An isoleucine on a helix, flanked by other nonpolar side chains and a pair of aspartates, marks the binding site on this target, a CheY chemotaxis protein or CheY-like receiver domain from Flavobacterium.

Target sequence: MPQKKIYIIDDDPIYKLVTKKLIEKTNLFSHTKEFSNGSEAFEYFESTKDIPEVILLDLEMPEMDGWEFLTEFCSLEKRLHKESTIYIASSSIAIEDKEKAKKYKCVKAFLSKPINLEKLESIAGED

The binder is a three-helix minibinder of 65 residues.

Starting sequence: PSPEMRKMIESFAKLAKKLKRAGQLERARRSLMRQKNAPSADPVQKDLLQAALVHIDRLLAEQAQ

A model of the two together, with the target as the first chain:
């Protein structure tokens, strides 16, 4: 399979830089982009139609922006007949967040921050 | 330092300056320490996080003067 694109949506600039450098070091992904909030990311996806195979999404942003992003993005994905796999990255994983996420078919799993090499290898190898 | 480490140091230095201007050094430091100390952090990540910490702490020390 061709190498996947992996994009990061997170308001933590240190986490994004460290994660981006780890992604680059692995050479497992063809391209990465980063966004600071869901609105920025959604506007980019809607205007360019550049939909990655993988999204690392933070729900712990200051607003409920991550959940709003999921709703809007799943609708956009359906309209474009495209699919991506969303992994939710969180420092702490609440049971109620897991239950809420089940409503979104594009959400694959929750991952504990920081995302490490083992998790990146698993993501890159998934069909 | 290796060429790869030098490039990483430059990237963190640029980000740290932006964070200083935004008044976000303390927040960034807390996030960095949380990630560095997380059980899932592997040695490659810890090296990257330590490099970032050096720059953040240097700038924080300068602010205290």
């Amino acid at each position: 399979m061709p190498q996947k694109k992996i994009y990061i949506i997170d308001d933590d600039p240190i986490y994004k830089l460290v994660t981006k450098k780890l992604i680059e070091k692995t050479n497992l992904f063809s391209h990465t982009k980063e966004f600071s909030n869901g609105s920025e990311a959604f506007e980019y996806f809607e205007s360019t139609k550049d939909i990655p195979e993988v999204i690392l999404l933070d729900l712990e942003m200051p607003e409920m922006d991550g959940w709003e992003f999921l709703t809007e993005f799943c609708s956009l994905e359906k309209r474009l007949h495209k699919e991506s796999t969303i992994y939710i990255a969180s420092s702490s994983i609440a049971i109620e967040d897991k239950e809420k996420a089940k409503k979104y078919k594009c959400v694959k799993a929750f991952l504990s921050k920081p995302i490490n090499l083992e998790k990146l290898e698993s993501i890159a190898g998934e069909d | 330092p290796s060429p790869e480490m030098r490039k990483m140091i430059e990237s963190f230095a640029k980000l740290a300056k932006k964070l200083k201007r935004a008044g976000q050094l303390e927040r960034a430091r807390r996030s960095l320490m949380r990630q560095k100390n997380a059980p899932s952090a592997d040695p490659v990540q810890k090296d990257l996080l330590q490099a970032a910490l050096v720059h953040i702490d240097r700038l924080l020390a300068e602010q205290a003067q």

Every structure and binding outcome described here is computed, not measured.

That isoleucine is the target's I14, and in the starting design the binder's L15, L19, A28 and L32 surround it. Binder helix 3 lies against target V18 and L22, while the loop before it meets the target's P114 to L117 segment. Each step edits the current lead, initially the starting design, and is compared with it.

## Step 1: D42L and Q45N

What happens to affinity for the target when D42L and Q45N are introduced into the binder?

Prediction: Affinity falls sharply. Binder D42, in the loop, hydrogen bonds to the backbone of target L117. Binder Q45, on helix 3, bonds to the backbone of target I115 and touches L22, P114 and N116. The variant has no reliable modelled placement, so the effects of the edits cannot be separated. The starting design stays.

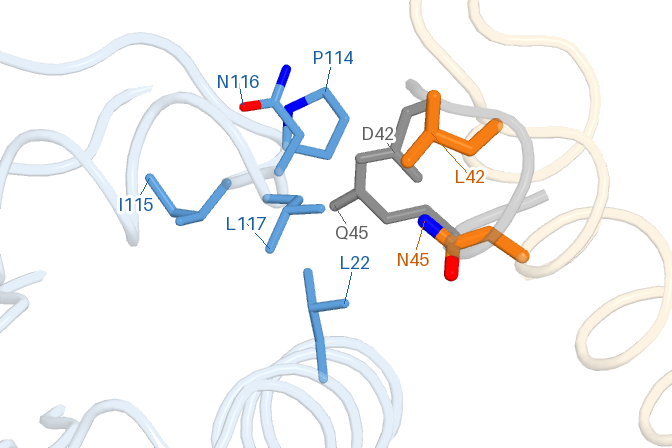
Binder edits D42L and Q45N, with old side chains gray, new ones orange, and target L22, P114, I115, N116 and L117 blue. These views use one predicted model apiece and draw its polar contacts as dashes; the description keeps to bonds found in a majority of the models.

## Step 2: L19V

Consider L19V. Does it raise, lower, or preserve binding to the target?

Prediction: Lowers it greatly. Binder L19, on helix 1, rests against target I14, and with valine no dependable complex emerges. Valine's shorter reach and poorer fit to a helix may both contribute. The edit is dropped.

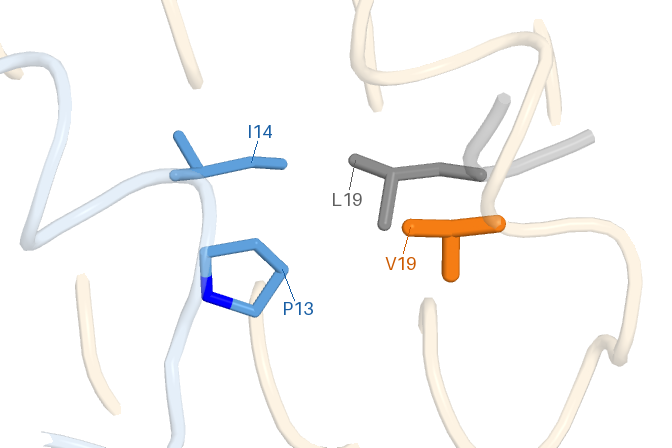
Binder edit L19V beside target P13 and I14.

## Step 3: L15V and S40D

How would binding shift if the binder took on L15V and S40D?

Prediction: It would likely weaken. On helix 1, valine keeps target P13 and I14 but loses L17. In the loop, aspartate forms a salt bridge with target K119 but gives up serine's hydrogen bond to the P114 backbone. Binder S11 also loses its bond to target K21. The new charge pair apparently cannot repay these losses, and neither edit is kept.

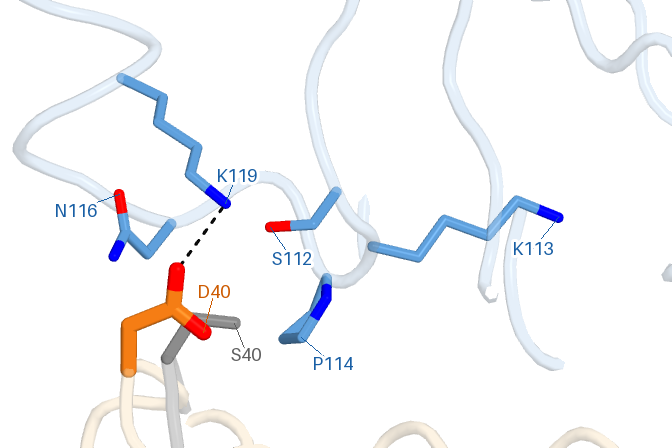
Binder edit S40D near target P114, N116 and K119.

## Step 4: L48Y

What happens to affinity when L48Y is introduced?

Prediction: Affinity rises. Leucine at this helix 3 position touches target V18, whereas tyrosine also reaches K21. The larger ring plausibly covers more of the target helix, including the nonpolar stem of the lysine. L48Y joins the current lead.

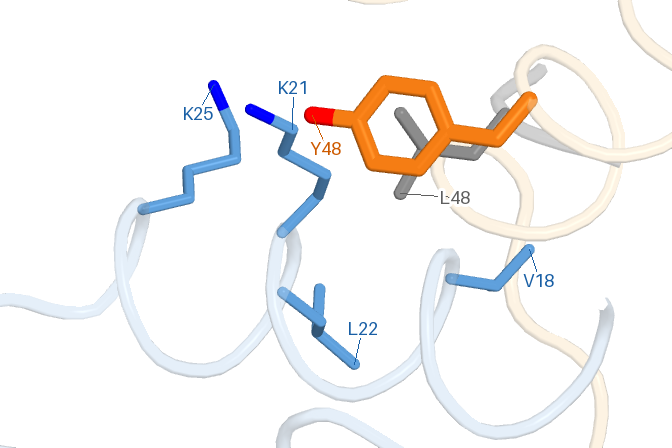
Binder edit L48Y facing target V18, K21, L22 and K25.

## Step 5: D42N and Y48N

Consider D42N with Y48N. Does the pair raise, lower, or preserve binding?

Prediction: Lowers it greatly. The edits remove the charge from the loop residue that bonds to target L117 and the ring that covers target V18 and K21. Either loss could matter, but the modelled complex is too uncertain to show new contacts. The current lead keeps D42 and Y48.

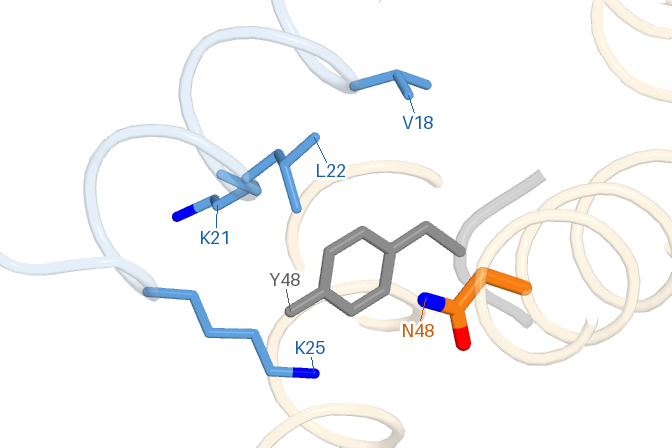
Binder edit Y48N with target V18, K21, L22 and K25.

## Step 6: K7S and M8F

How would binding shift with K7S and M8F on helix 1?

Prediction: It would probably strengthen. Binder K7 has no lasting contact, while serine hydrogen bonds to target K21. Binder M8 touches only that lysine, while phenylalanine extends over target L17 and V18 too. Broader nonpolar cover, the new bond and less positive charge near the lysine could each help. Both edits are carried forward.

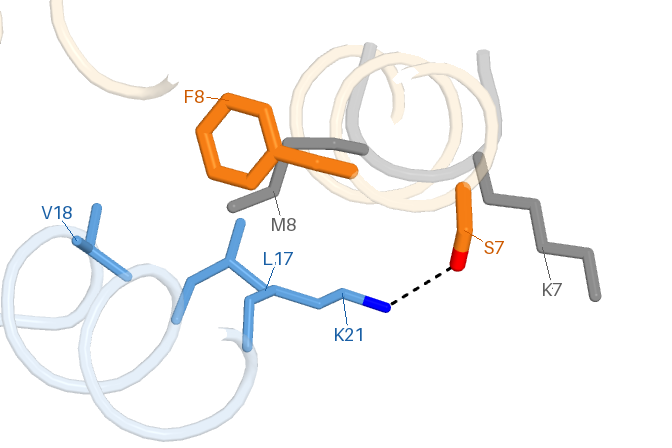
Binder edits K7S and M8F beside target L17, V18 and K21.

## Step 7: F8S and R34V

What happens to affinity when F8S and R34V enter the binder?

Prediction: Affinity falls. Serine at position 8 still meets target K21 but leaves L17 and V18, and binder S7 loses its hydrogen bond. On helix 2, R34 only grazes target D12, and valine makes no lasting contact. The missing ring seems the likelier cause, though it is not tested alone. Both edits are dropped.

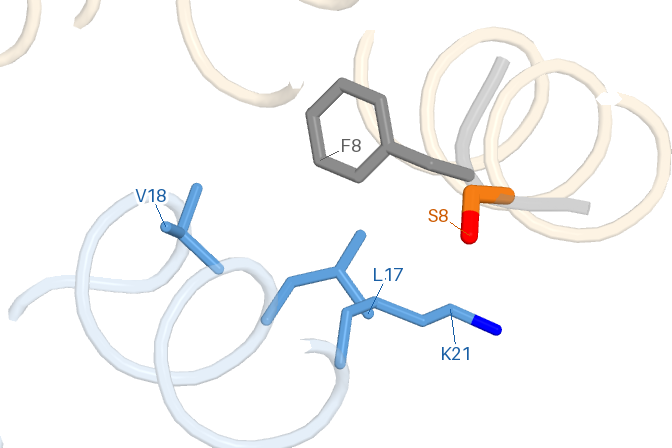
Binder edit F8S near target L17, V18 and K21.

## Step 8: L32A and Q45T

Consider L32A with Q45T. Is binding raised, lowered, or preserved?

Prediction: It is raised. On helix 2, alanine retains only a trace of leucine's contact with target I14. On helix 3, threonine keeps target P114 but loses L22, N116 and the bond to I115. Meanwhile binder F12 and A28 settle against target I14, and binder Q35 gains a hydrogen bond to target D12. Smaller side chains may let the helices seat better, though neither edit can take sole credit. Both join the current lead.

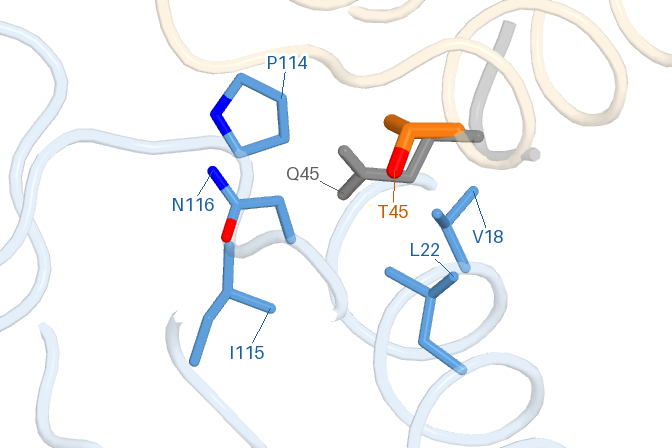
Binder edit Q45T among target L22, P114, I115 and N116.

## Step 9: S7A

How would binding shift if the binder took on S7A?

Prediction: It would probably not shift. Alanine cannot make serine's hydrogen bond to target K21 and merely brushes it. That bond seems to add little, perhaps because water competes for the lysine. The current lead retains S7.

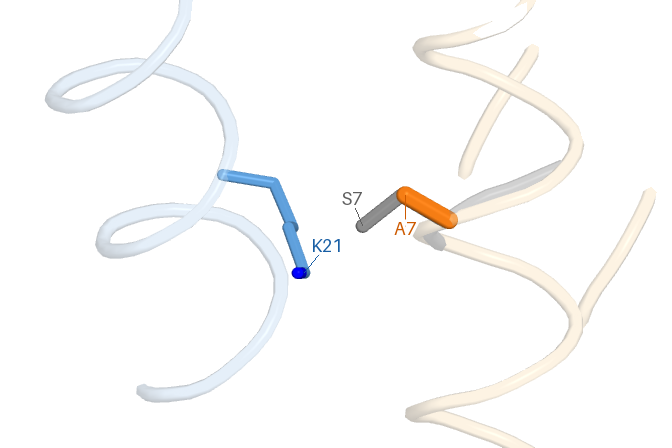
Binder edit S7A next to target K21.

## Step 10: A38Y

What happens to affinity when A38Y is introduced into the binder's loop?

Prediction: Affinity falls. Alanine lightly touches target K113 and P114. Tyrosine presses against P114, but binder Q35 loses that proline and binder S40 loses its bonds to the backbone of target K113 and P114. The ring appears to crowd out its neighbours, and A38 stays.

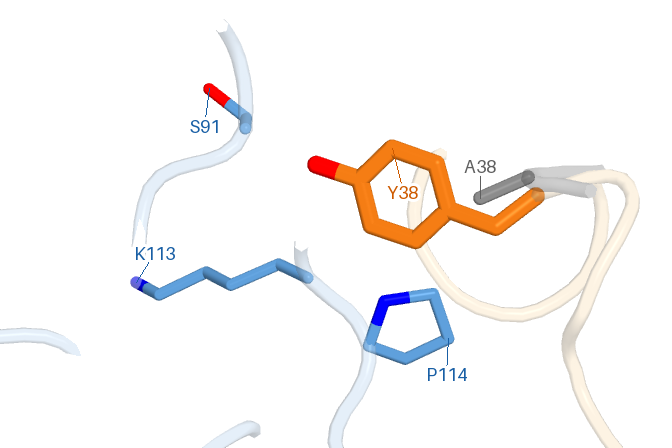
Binder edit A38Y with target S91, K113 and P114.

## Step 11: R27K and R34K

Consider R27K and R34K on helix 2. Do they raise, lower, or preserve binding?

Prediction: They preserve it. Lysine at position 27 loses arginine's salt bridge with target D11, while either residue at 34 just skims target S91. The salt bridge therefore looks dispensable. The current lead is unchanged.

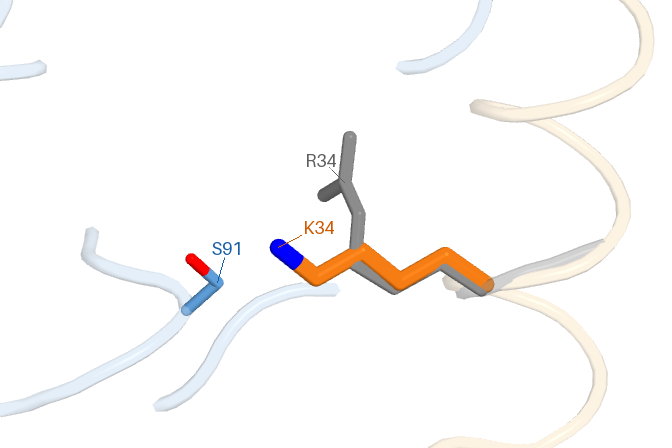
Binder edit R34K near target S91.

## Step 12: S7A and Q35L

How would binding respond to S7A together with Q35L?

Prediction: It would probably stay level. On helix 2, leucine gives up glutamine's hydrogen bond to target D12, keeps Y15 and P114, and adds I14 and K113. Alanine again loses the bond to target K21. Since S7A alone is neutral, the added packing plausibly offsets glutamine's lost bond. Neither edit is adopted.

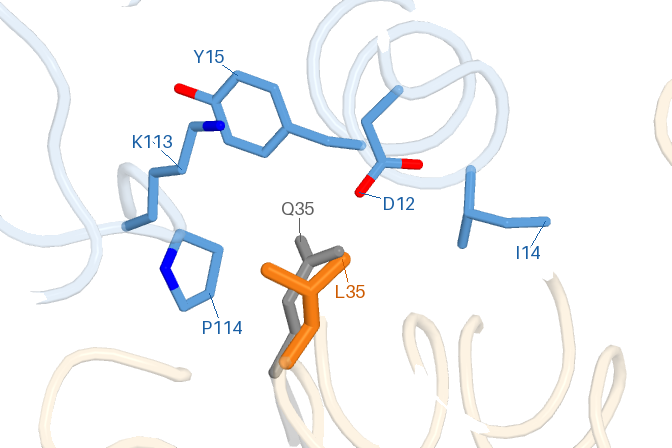
Binder edit Q35L among target D12, I14, Y15, K113 and P114.

## Step 13: L15G

What happens to affinity when L15G is introduced?

Prediction: Affinity falls. Binder L15 lies against target P13 and L17, and glycine has no side chain to replace it. Lost nonpolar contact is a likely cause, and glycine may also loosen helix 1. L15 stays.

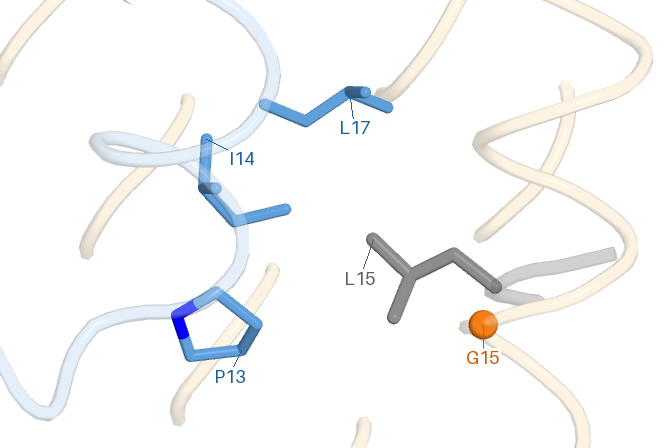
Binder edit L15G facing target P13, I14 and L17.

## Step 14: F8M and L15Y

Consider F8M with L15Y. Does the pair raise, lower, or preserve binding?

Prediction: Lowers it greatly. Methionine loses target L17 and V18 and scarcely reaches K21, while tyrosine keeps target L17 but loses P13. Between them, binder S11 and F12 lose target L17 and I14, respectively. Helix 1 appears to fit less well along its length, despite new contacts from binder L19 and T45. Both edits are dropped.

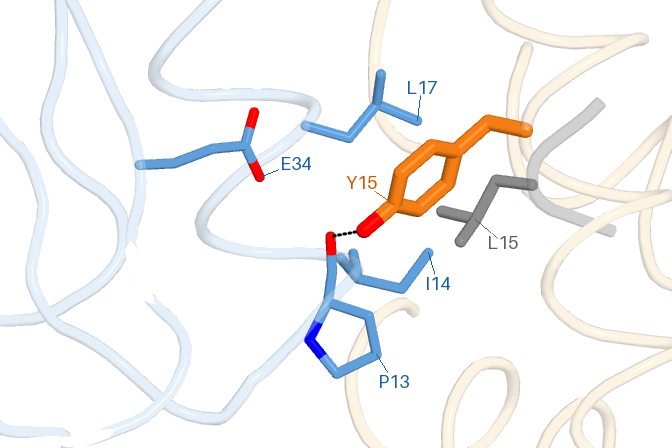
Binder edit L15Y beside target P13, I14 and L17.

## Step 15: A32W and Q35M

How would binding shift if helix 2 took on A32W and Q35M?

Prediction: It would likely weaken a great deal. Tryptophan makes fuller contact with target I14 than alanine does, and methionine keeps target Y15 and P114 without the bond to D12. Elsewhere, binder L15 loses target L17 and binder L49 loses target V18. The bulky ring may wedge the surfaces apart, although its effect is not isolated. Neither edit is kept.

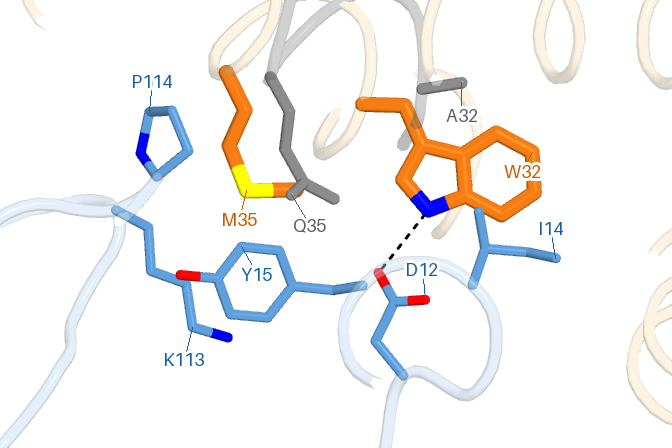
Binder edits A32W and Q35M with target D12, I14, Y15 and P114.

## Step 16: V44M

What happens to affinity when V44M is introduced on helix 3?

Prediction: Affinity holds steady. Valine touches target L22, K25 and L117, and methionine keeps L22 and K25. This position seems to tolerate a longer nonpolar side chain without benefiting from it. V44 stays.

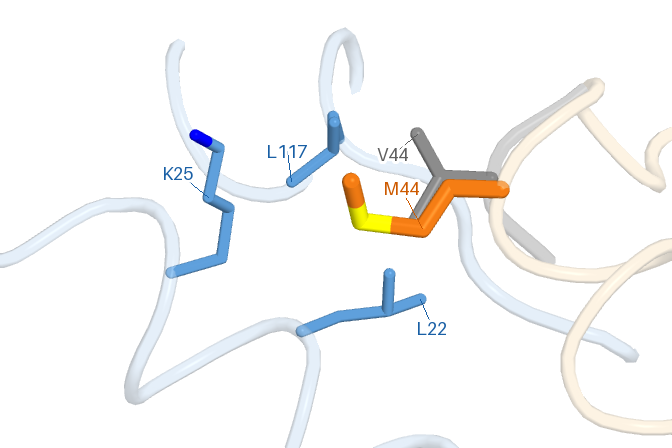
Binder edit V44M near target L22, K25 and L117.

## Step 17: E4K

Consider E4K, early in helix 1. Does it raise, lower, or preserve binding?

Prediction: Preserves it. Glutamate only grazes target K25, and lysine grazes both E24 and K25. Such faint contact with a patch of mixed charge may explain why the reversal matters little. The edit is not adopted.

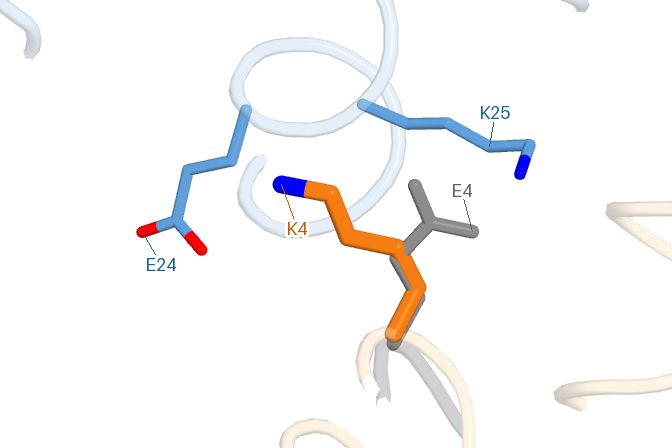
Binder edit E4K beside target E24 and K25.

## Step 18: L19Y

How would binding shift if the binder took on L19Y?

Prediction: It would probably not shift. In the current lead, L19 is only loosely in touch with target P13 and I14. Tyrosine engages both, but binder L15 loses target L17, binder A28 loses target I14, and binder S11 loses its bond to target K21. Gains and losses seem to cancel, and L19 stays.

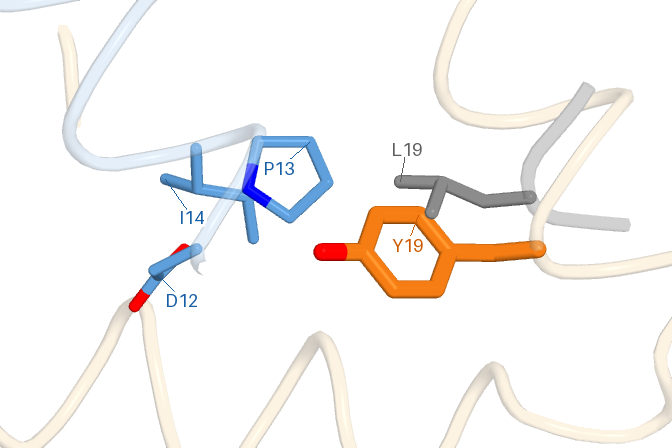
Binder edit L19Y with target D12, P13 and I14.

## Step 19: Q35K and Y48V

What happens to affinity when Q35K and Y48V are introduced?

Prediction: Affinity falls sharply. Lysine forms a salt bridge with target D12, but loses P114 and sits near the like charge of K113. Valine keeps target V18 but lacks tyrosine's reach to K21 and L22. Repulsion and reduced cover may both contribute. Both edits are dropped.

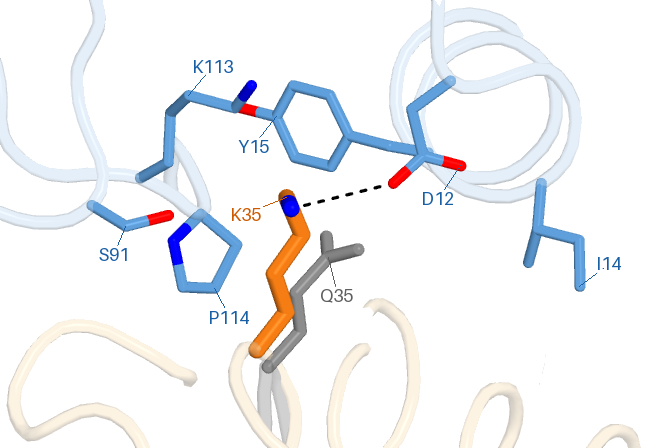
Binder edit Q35K among target D12, Y15, K113 and P114.

## What this target wants

The best design overall carries K7S, M8F, L32A, Q45T and L48Y. It is predicted to bind far better than the start, and its interface is modelled with confidence.

Final sequence: PSPEMRSFIESFAKLAKKLKRAGQLERARRSAMRQKNAPSADPVTKDYLQAALVHIDRLLAEQAQ

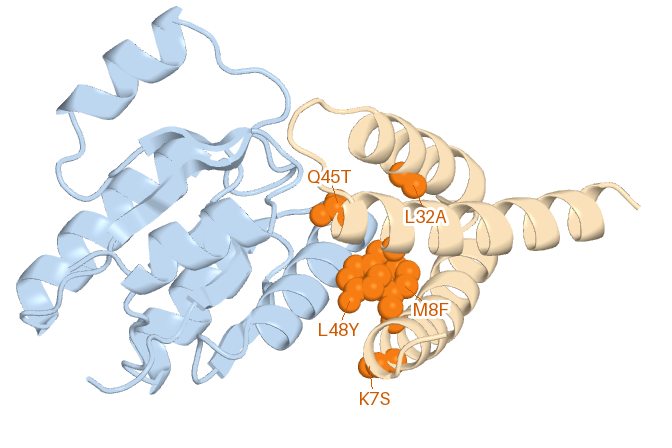
The whole final complex, with the target pale blue, the binder pale orange and side chains that differ from the start as orange spheres.

The predictions favor broad nonpolar cover of the target helix from P13 to L22. On the binder, that means tyrosine at 48 and leucine at 15, each supported by a single edit, and phenylalanine at 8, supported only by paired edits. Binder F12, A28 and L49 complete this surface, and position 19 accepts leucine or tyrosine.

Closer to the target's loops, they favor compact binder residues: A32 paired with T45, and a small A38 that leaves S40 free to bond to the target backbone. Binder D42 is prudent to keep, though it is never changed alone. Position 35 takes glutamine or leucine against target Y15 and P114, while positions 4, 7, 27 and 44 show some freedom.

The predictions disfavor valine at 19, glycine at 15 and tyrosine at 38. With less certainty about the individual edits, they also disfavor removing the rings at 8 and 48, placing tryptophan at 32, or putting lysine at 35 beside target K113. An added contact is worth judging by what it displaces across the rest of the interface.